Researcher: The target is an alpha/beta hydrolase fold protein from Pseudomonadota, possibly a single domain of it. The site is formed mostly by helices and loops, and the binder is a nanobody.

The target sequence: MNAVKPKQPDGRSAASTAALVLIPGMLNDRSIWDEVIAGVRRQLGDKVHVLVADVITQVSIADMARDAWRQLADVPAQTPCFVAGFSMGGYVALEMLSHPLRPIREAWLISTSGLPESPNSAPMREKAIASFEKDFEKAIQATARWGTFEKASEALEPLIGAMRKLGAQVAIRQTRAIMQRRDLREALRTLDVPVHVLCGKEDRITPPDLSEELSLSIPGAQLQWVEKAGHMLPLEQPAFIARSLCARLVA

The starting nanobody: EVQLVESGGGVVQPGGSLRLSCAASGFSISYYTMYWYRQAAGIERELIASIYFLGRTNYVDSVKGRFTISRDNSENTMYLQMNSLRAEDTGLYYCAALPPGIAWPHDGYWGQGTLVTVSS

Predicted starting complex, target first:
Amino acid sequence: MNAVKPKQPDGRSAASTAALVLIPGMLNDRSIWDEVIAGVRRQLGDKVHVLVADVITQVSIADMARDAWRQLADVPAQTPCFVAGFSMGGYVALEMLSHPLRPIREAWLISTSGLPESPNSAPMREKAIASFEKDFEKAIQATARWGTFEKASEALEPLIGAMRKLGAQVAIRQTRAIMQRRDLREALRTLDVPVHVLCGKEDRITPPDLSEELSLSIPGAQLQWVEKAGHMLPLEQPAFIARSLCARLVA
Amino acid sequence: EVQLVESGGGVVQPGGSLRLSCAASGFSISYYTMYWYRQAAGIERELIASIYFLGRTNYVDSVKGRFTISRDNSENTMYLQMNSLRAEDTGLYYCAALPPGIAWPHDGYWGQGTLVTVSS
Repeated sequence: MNAVKPKQPDGRSAASTAALVLIPGMLNDRSIWDEVIAGVRRQLGDKVHVLVADVITQVSIADMARDAWRQLADVPAQTPCFVAGFSMGGYVALEMLSHPLRPIREAWLISTSGLPESPNSAPMREKAIASFEKDFEKAIQATARWGTFEKASEALEPLIGAMRKLGAQVAIRQTRAIMQRRDLREALRTLDVPVHVLCGKEDRITPPDLSEELSLSIPGAQLQWVEKAGHMLPLEQPAFIARSLCARLVA
Repeated sequence: EVQLVESGGGVVQPGGSLRLSCAASGFSISYYTMYWYRQAAGIERELIASIYFLGRTNYVDSVKGRFTISRDNSENTMYLQMNSLRAEDTGLYYCAALPPGIAWPHDGYWGQGTLVTVSS
């Protein structure tokens, strides 16, 4: 076998009616989406071909978007494609929407922002990188608590465990990729794709103001607030996300 | 050099008012979420109020309706108006600044604190 990406026949038949790309955030593997995927499977079964983007090896948001497009290369041309990006994965989704290689039917932008990196954030980004180098375990514990709403320590352990497995060097590389992301604001003003913006009311990492700004910058975007939820919506409110997706994936 | 300097602390009787200021230098607060934290003796520092990057505010229940956070970007200063003060409001008050997208407030900029004492 000589393929750059493995090409697999799987149990999902050519009868799948939609392809959905789920894009993780910083220091997340596919497990951040597990409960969302379970919800989609319960309602739609094999009607939706679900793909989870790999965002852990690249040095830029644009490269992450390019690799996400490559995962769609084997999806039949007539199959409608949908994208959902969480946090950093929202920046990846916005790159894909701004430079589409095939039509995206609808998009979900979850706990994210349409703004470029602030020029004033660089010192804090360097402090975060230093914290990852100095005491990674303390940094990921603090991140999980700050990023979630009223979660007991035991409930956070799967999230923290995934972060720990990915390690500090992945965190540093992703932080630098975020810092270097392109300014997409002009492209957002002309998007012609239905967009759903989801934000936890208690999000302290990408606060509600950013989702409000994002929804106003994209024509026709619809903003939904999620009560009693912080930044980690796919973990905190997977049923809400799954219902939003399923309402559109086969409509 | 980045600095946050709190001022306006002092001694006040129960039911009284104080206005705290947090003056920033070396960066523009316009691009930052600004926070007020409070630390009573022997207790860990607690977040009490936030004013986000684009102006939305949030408060813990114990200060809602009594405290108002605000910012004046042209003066590069954040404020905390504290009304109907109670003995349990006594403590060291810190301001902090963190740009959006930073996941750990310990990495932010912090002031050194201003003391508020509420006693008869």

How do they meet?

Modeller: The structures are computed, so every effect on binding is a prediction rather than a measurement. Numbering runs sequentially along each chain, with no antibody scheme. The binder's CDR1 lies against target N120 and M124, and CDR2 covers the stretch from P207 to E212. CDR3 reaches across target M124, R125, K127, I205 and W146.

Researcher: What does L54N do in the binder's CDR2?

Modeller: It is predicted to be deleterious, so leucine stays. Both residues rest against target D209 and hydrogen-bond to it through their backbone. Asparagine adds a hydrogen bond to target E212, but binder R56 loses its salt bridge to D209, and CDR3 loses contact with target I205 and S131. Those losses may outweigh the new bond.

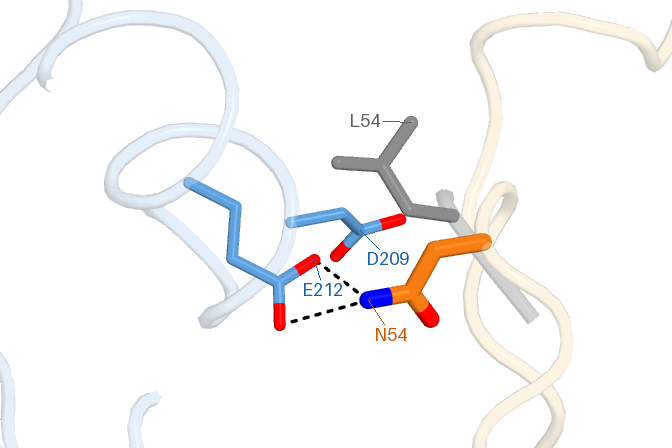
L54N is shown beside target D209 and E212, with the old side chain gray, the new one orange and target residues blue. These views use one predicted model apiece and draw its polar contacts as dashes; the description keeps to bonds found in a majority of the models.

Researcher: And W104N, in CDR3?

Modeller: The modelled interaction gets stronger, making this mutant the best design so far. Tryptophan lies against target S131, K138, A139 and A142, whereas asparagine only grazes A139, A142, T143 and W146. Meanwhile, binder L98 gains contact with target W146. The bulky ring may fit this helical surface poorly despite its contacts, with a smaller residue letting the loop settle.

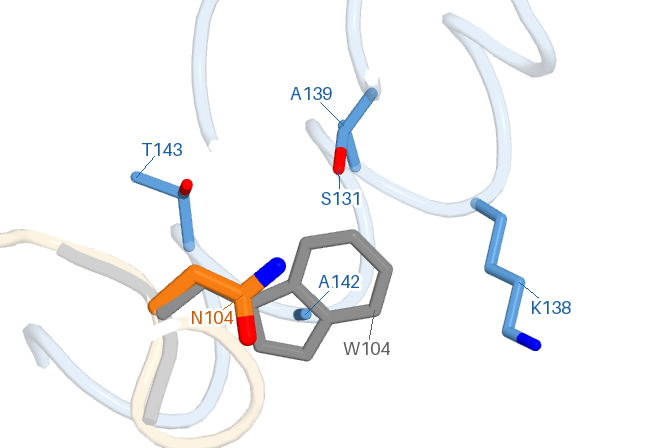
W104N is shown with target S131, K138, A139, A142 and T143.

Researcher: What about Y31F in CDR1 together with A103P in CDR3?

Modeller: The pair is predicted to be neutral, and neither replacement is kept. Binder Y31 brushes target S118 and N120, while phenylalanine, lacking the hydroxyl, finds no lasting contact. Proline keeps alanine's contact with target I205 but drops T143, and binder D107 picks up target M124. The separate effects cannot be untangled.

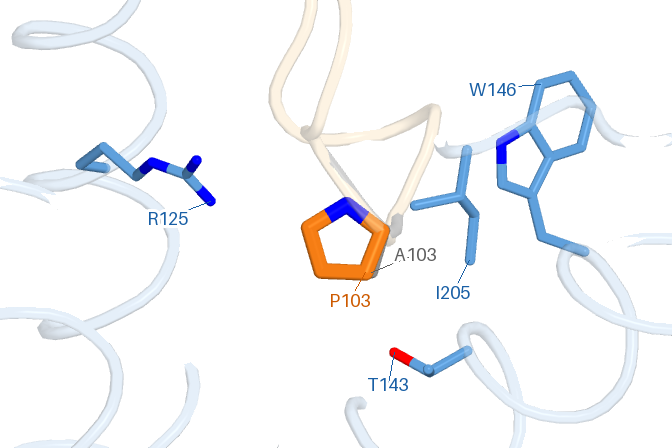
A103P appears among target R125, T143, W146 and I205.

Researcher: How does D107L, further along CDR3, fare?

Modeller: It is computed to be favorable and is carried forward with W104N. Like aspartate, leucine sits against target K127 and A128, and its backbone now hydrogen-bonds to K127. An acid might seem the natural partner for lysine, but the aspartate forms no salt bridge there. Leucine plausibly suits the alanine and the lysine's hydrocarbon stem better.

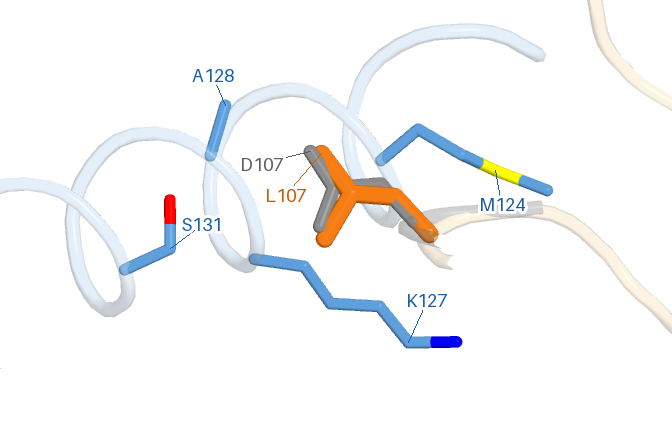
D107L is drawn with target M124, K127, A128 and S131.

Researcher: What happens with A103Y in the same loop?

Modeller: The modelled interaction is essentially unchanged, so alanine remains. Alanine touches target T143 and I205. Tyrosine keeps T143, gives up I205, reaches M26, A128, F132 and T175, and hydrogen-bonds to R125 and T175. Binder N104 also settles against target W146. The contacts do not explain why all this brings no gain.

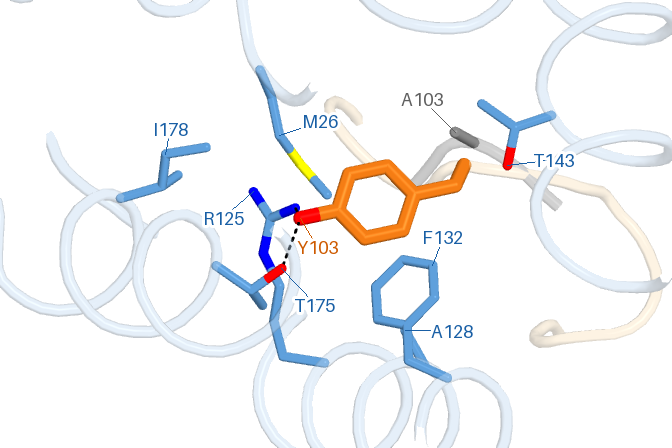
A103Y is shown amid target M26, R125, A128, F132, T143, T175 and I178.

Researcher: And P105Y, also in CDR3?

Modeller: This mutant performs about the same in silico and is set aside. Tyrosine preserves proline's contact with target W146 and adds A142. Elsewhere, binder H106 meets target K138, and the backbone of binder R56 bonds to target D209. Either ring seems an adequate partner for the tryptophan.

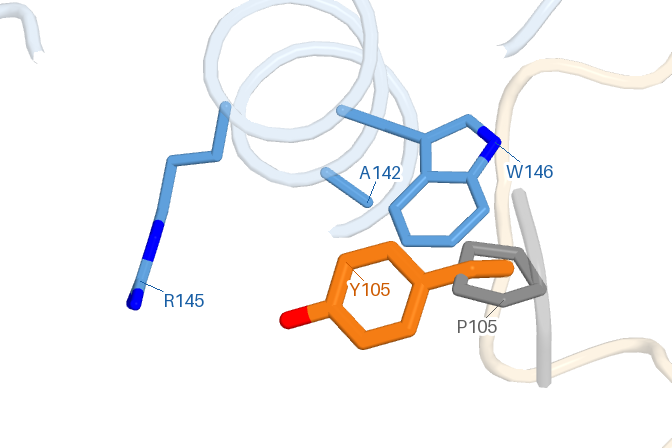
P105Y appears beside target A142, R145 and W146.

Researcher: What comes of combining T33N in CDR1 with P99A in CDR3?

Modeller: The mutant outperforms the best design so far in silico, and both replacements are kept. Binder position 33 only skims target P207 with either residue. Alanine at 99 retains target S121 but lets go of M124, which binder Y32 now contacts. Binder Y52 loses target P208, and binder A103 loses T143. Removing proline may relax the loop, but neither replacement can be credited alone.

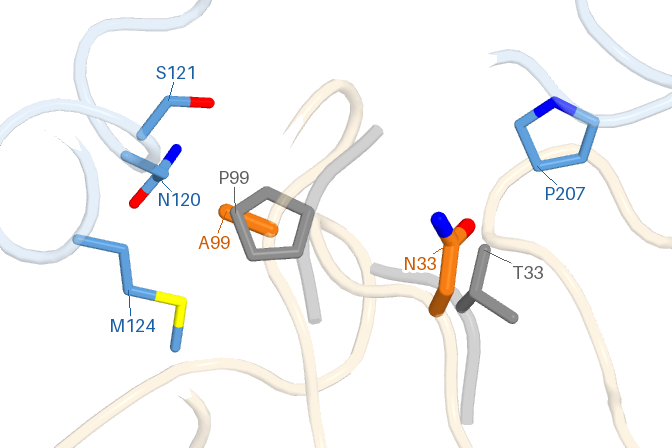
P99A and T33N are shown with target N120, S121, M124 and P207.

Researcher: How about I102L in CDR3?

Modeller: It is predicted to be neutral, and isoleucine stays. Both isomers lie against target M124 and R125. Binder A103 regains target T143, while binder G101 loses its backbone hydrogen bond to R125. The patch appears to accept either branching pattern in a hydrophobic side chain of this size.

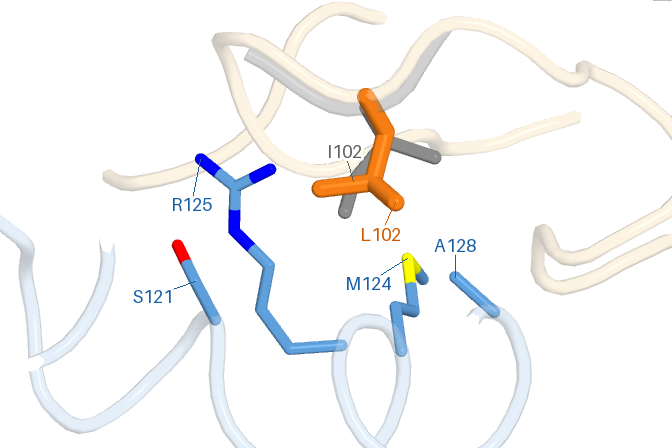
I102L is drawn beside target S121, M124, R125 and A128.

Researcher: Returning to binder position 99, what does A99N do?

Modeller: The computed effect is negligible, so alanine is retained. Asparagine touches target M124 as well as S121, and binder A103 recovers target T143, but binder Y31 loses target N120. Since proline also reaches M124, touching that methionine from here does not seem decisive.

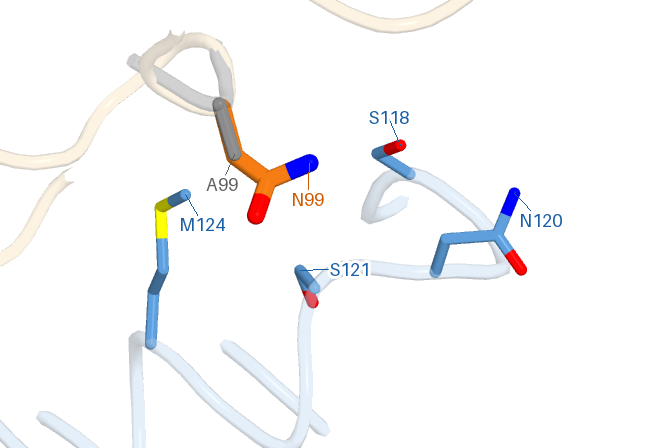
A99N appears with target S118, N120, S121 and M124.

Researcher: What about R56S in CDR2?

Modeller: The modelled interaction holds about level, and the replacement is not adopted. Arginine lies along target P208, D209 and W225 and forms a salt bridge with E212. Serine contacts only D209, hydrogen-bonding through both side chain and backbone. Binder L54 also loses target E213, and binder G101 its backbone bond to I205. The new bonds may offset those losses.

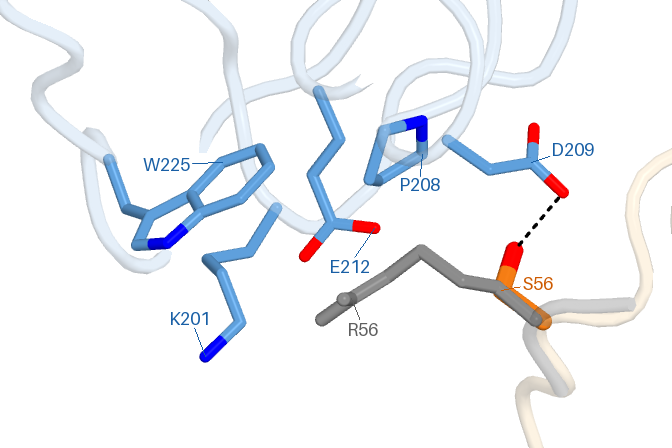
R56S is shown near target K201, P208, D209, E212 and W225.

Researcher: And Y52R in CDR2 with H106E in CDR3?

Modeller: Together they are computed to be unfavorable, and both are dropped. Arginine touches target P207 and D209, as tyrosine does. Histidine only brushes target A142, whereas glutamate forms a salt bridge with K138, and binder G108 gains a backbone bond to target K127. Losing an aromatic ring against proline could be the cost, though this pair cannot isolate it.

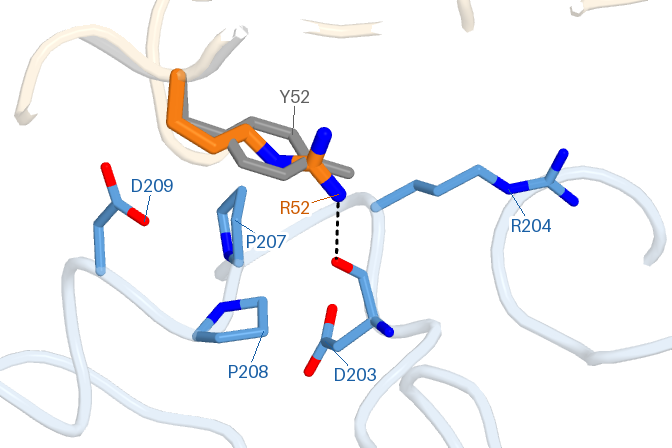
Y52R is drawn with target D203, R204, P207, P208 and D209.

Researcher: How does N58H in CDR2 compare?

Modeller: It roughly matches the best design so far in silico, so asparagine stays. Both side chains hydrogen-bond to target E202, and histidine also leans against it. A polar partner may be all this loop glutamate can use.

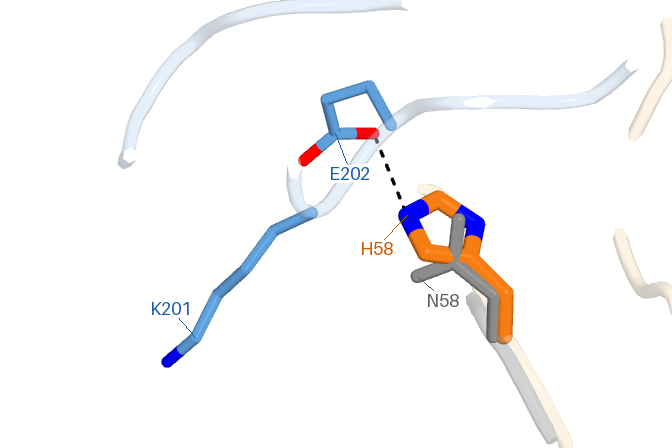
N58H appears beside target K201 and E202.

Researcher: What does Y52K do on its own?

Modeller: The modelled interaction gets weaker, and tyrosine is kept. Lysine still touches target P207 and D209, but binder framework residue L47 loses target W146, and binder N58 loses its bond to E202. Neither lysine nor arginine forms a salt bridge here, despite the nearby acids. Both results fit the idea that a flat ring against P207 seats the binder better than a flexible, charged chain.

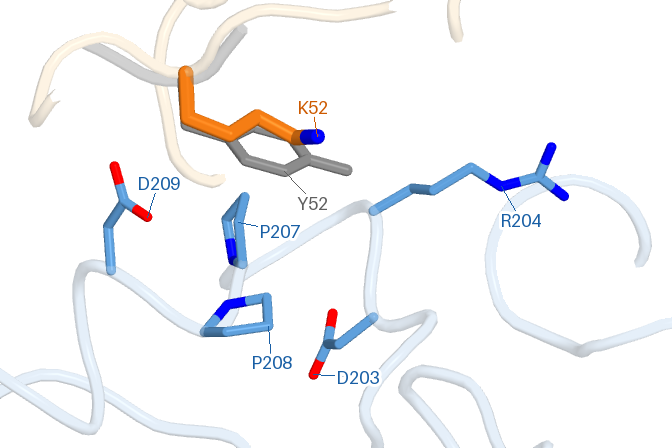
Y52K is shown with target D203, R204, P207, P208 and D209.

Researcher: And G55N, in the same loop?

Modeller: The prediction is neutral, and glycine remains. Its backbone hydrogen-bonds to target D209, whereas asparagine makes only glancing contact there. That bond seems dispensable, perhaps because neighbouring binder residues also hold D209.

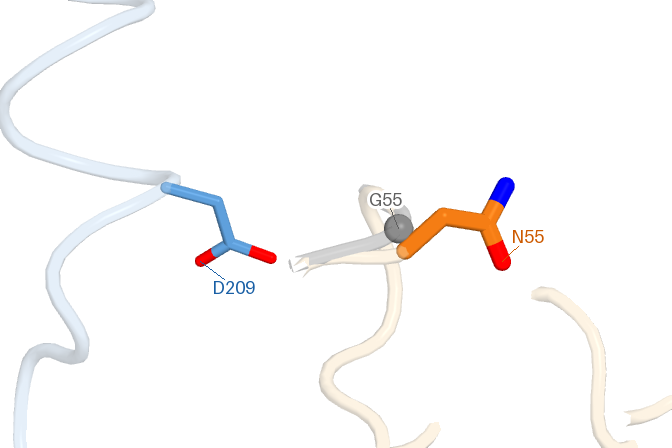
G55N is drawn next to target D209.

Researcher: Which design is best overall?

Modeller: The one carrying T33N, P99A, W104N and D107L. It far outperforms the starting nanobody in silico, and its interface is predicted with confidence.

Its sequence: EVQLVESGGGVVQPGGSLRLSCAASGFSISYYNMYWYRQAAGIERELIASIYFLGRTNYVDSVKGRFTISRDNSENTMYLQMNSLRAEDTGLYYCAALAPGIANPHLGYWGQGTLVTVSS

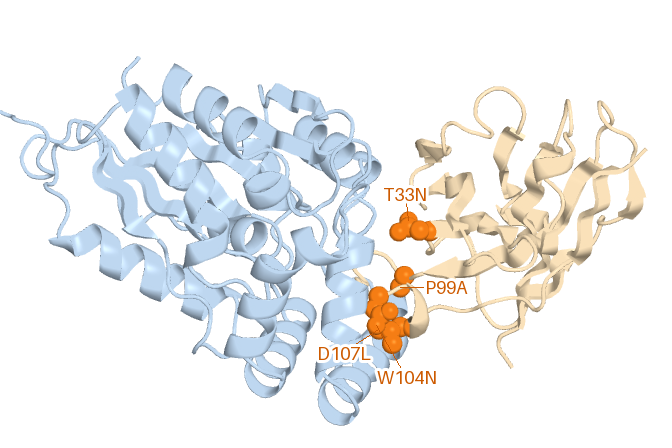
The whole final complex is shown with the target pale blue, the binder pale orange and side chains that differ from the start as orange spheres.

Researcher: What does this target want from a binder?

Modeller: The predictions favor mostly nonpolar contacts supported by backbone hydrogen bonds. Binder Y32, I102 and Y109 cover target M124, while binder Y35, L47, L98 and P105 surround target W146. The backbone of binder G101 bonds to target R125 and I205, and CDR2 holds the region around target D209. Several of these positions are never varied, so their roles rest on modelled contacts alone.

For the binder's side chains, the predictions favor tyrosine at 52, leucine at 54 and 107, a small polar residue such as asparagine at 104, and asparagine at 33 paired with alanine at 99. Positions 55, 56, 58, 102, 103 and 105 tolerate the alternatives tried. The predictions argue against a positive charge at 52, asparagine at 54, tryptophan at 104 and aspartate at 107. They also give no reason to enlarge 103 or 105 merely to touch more of the target.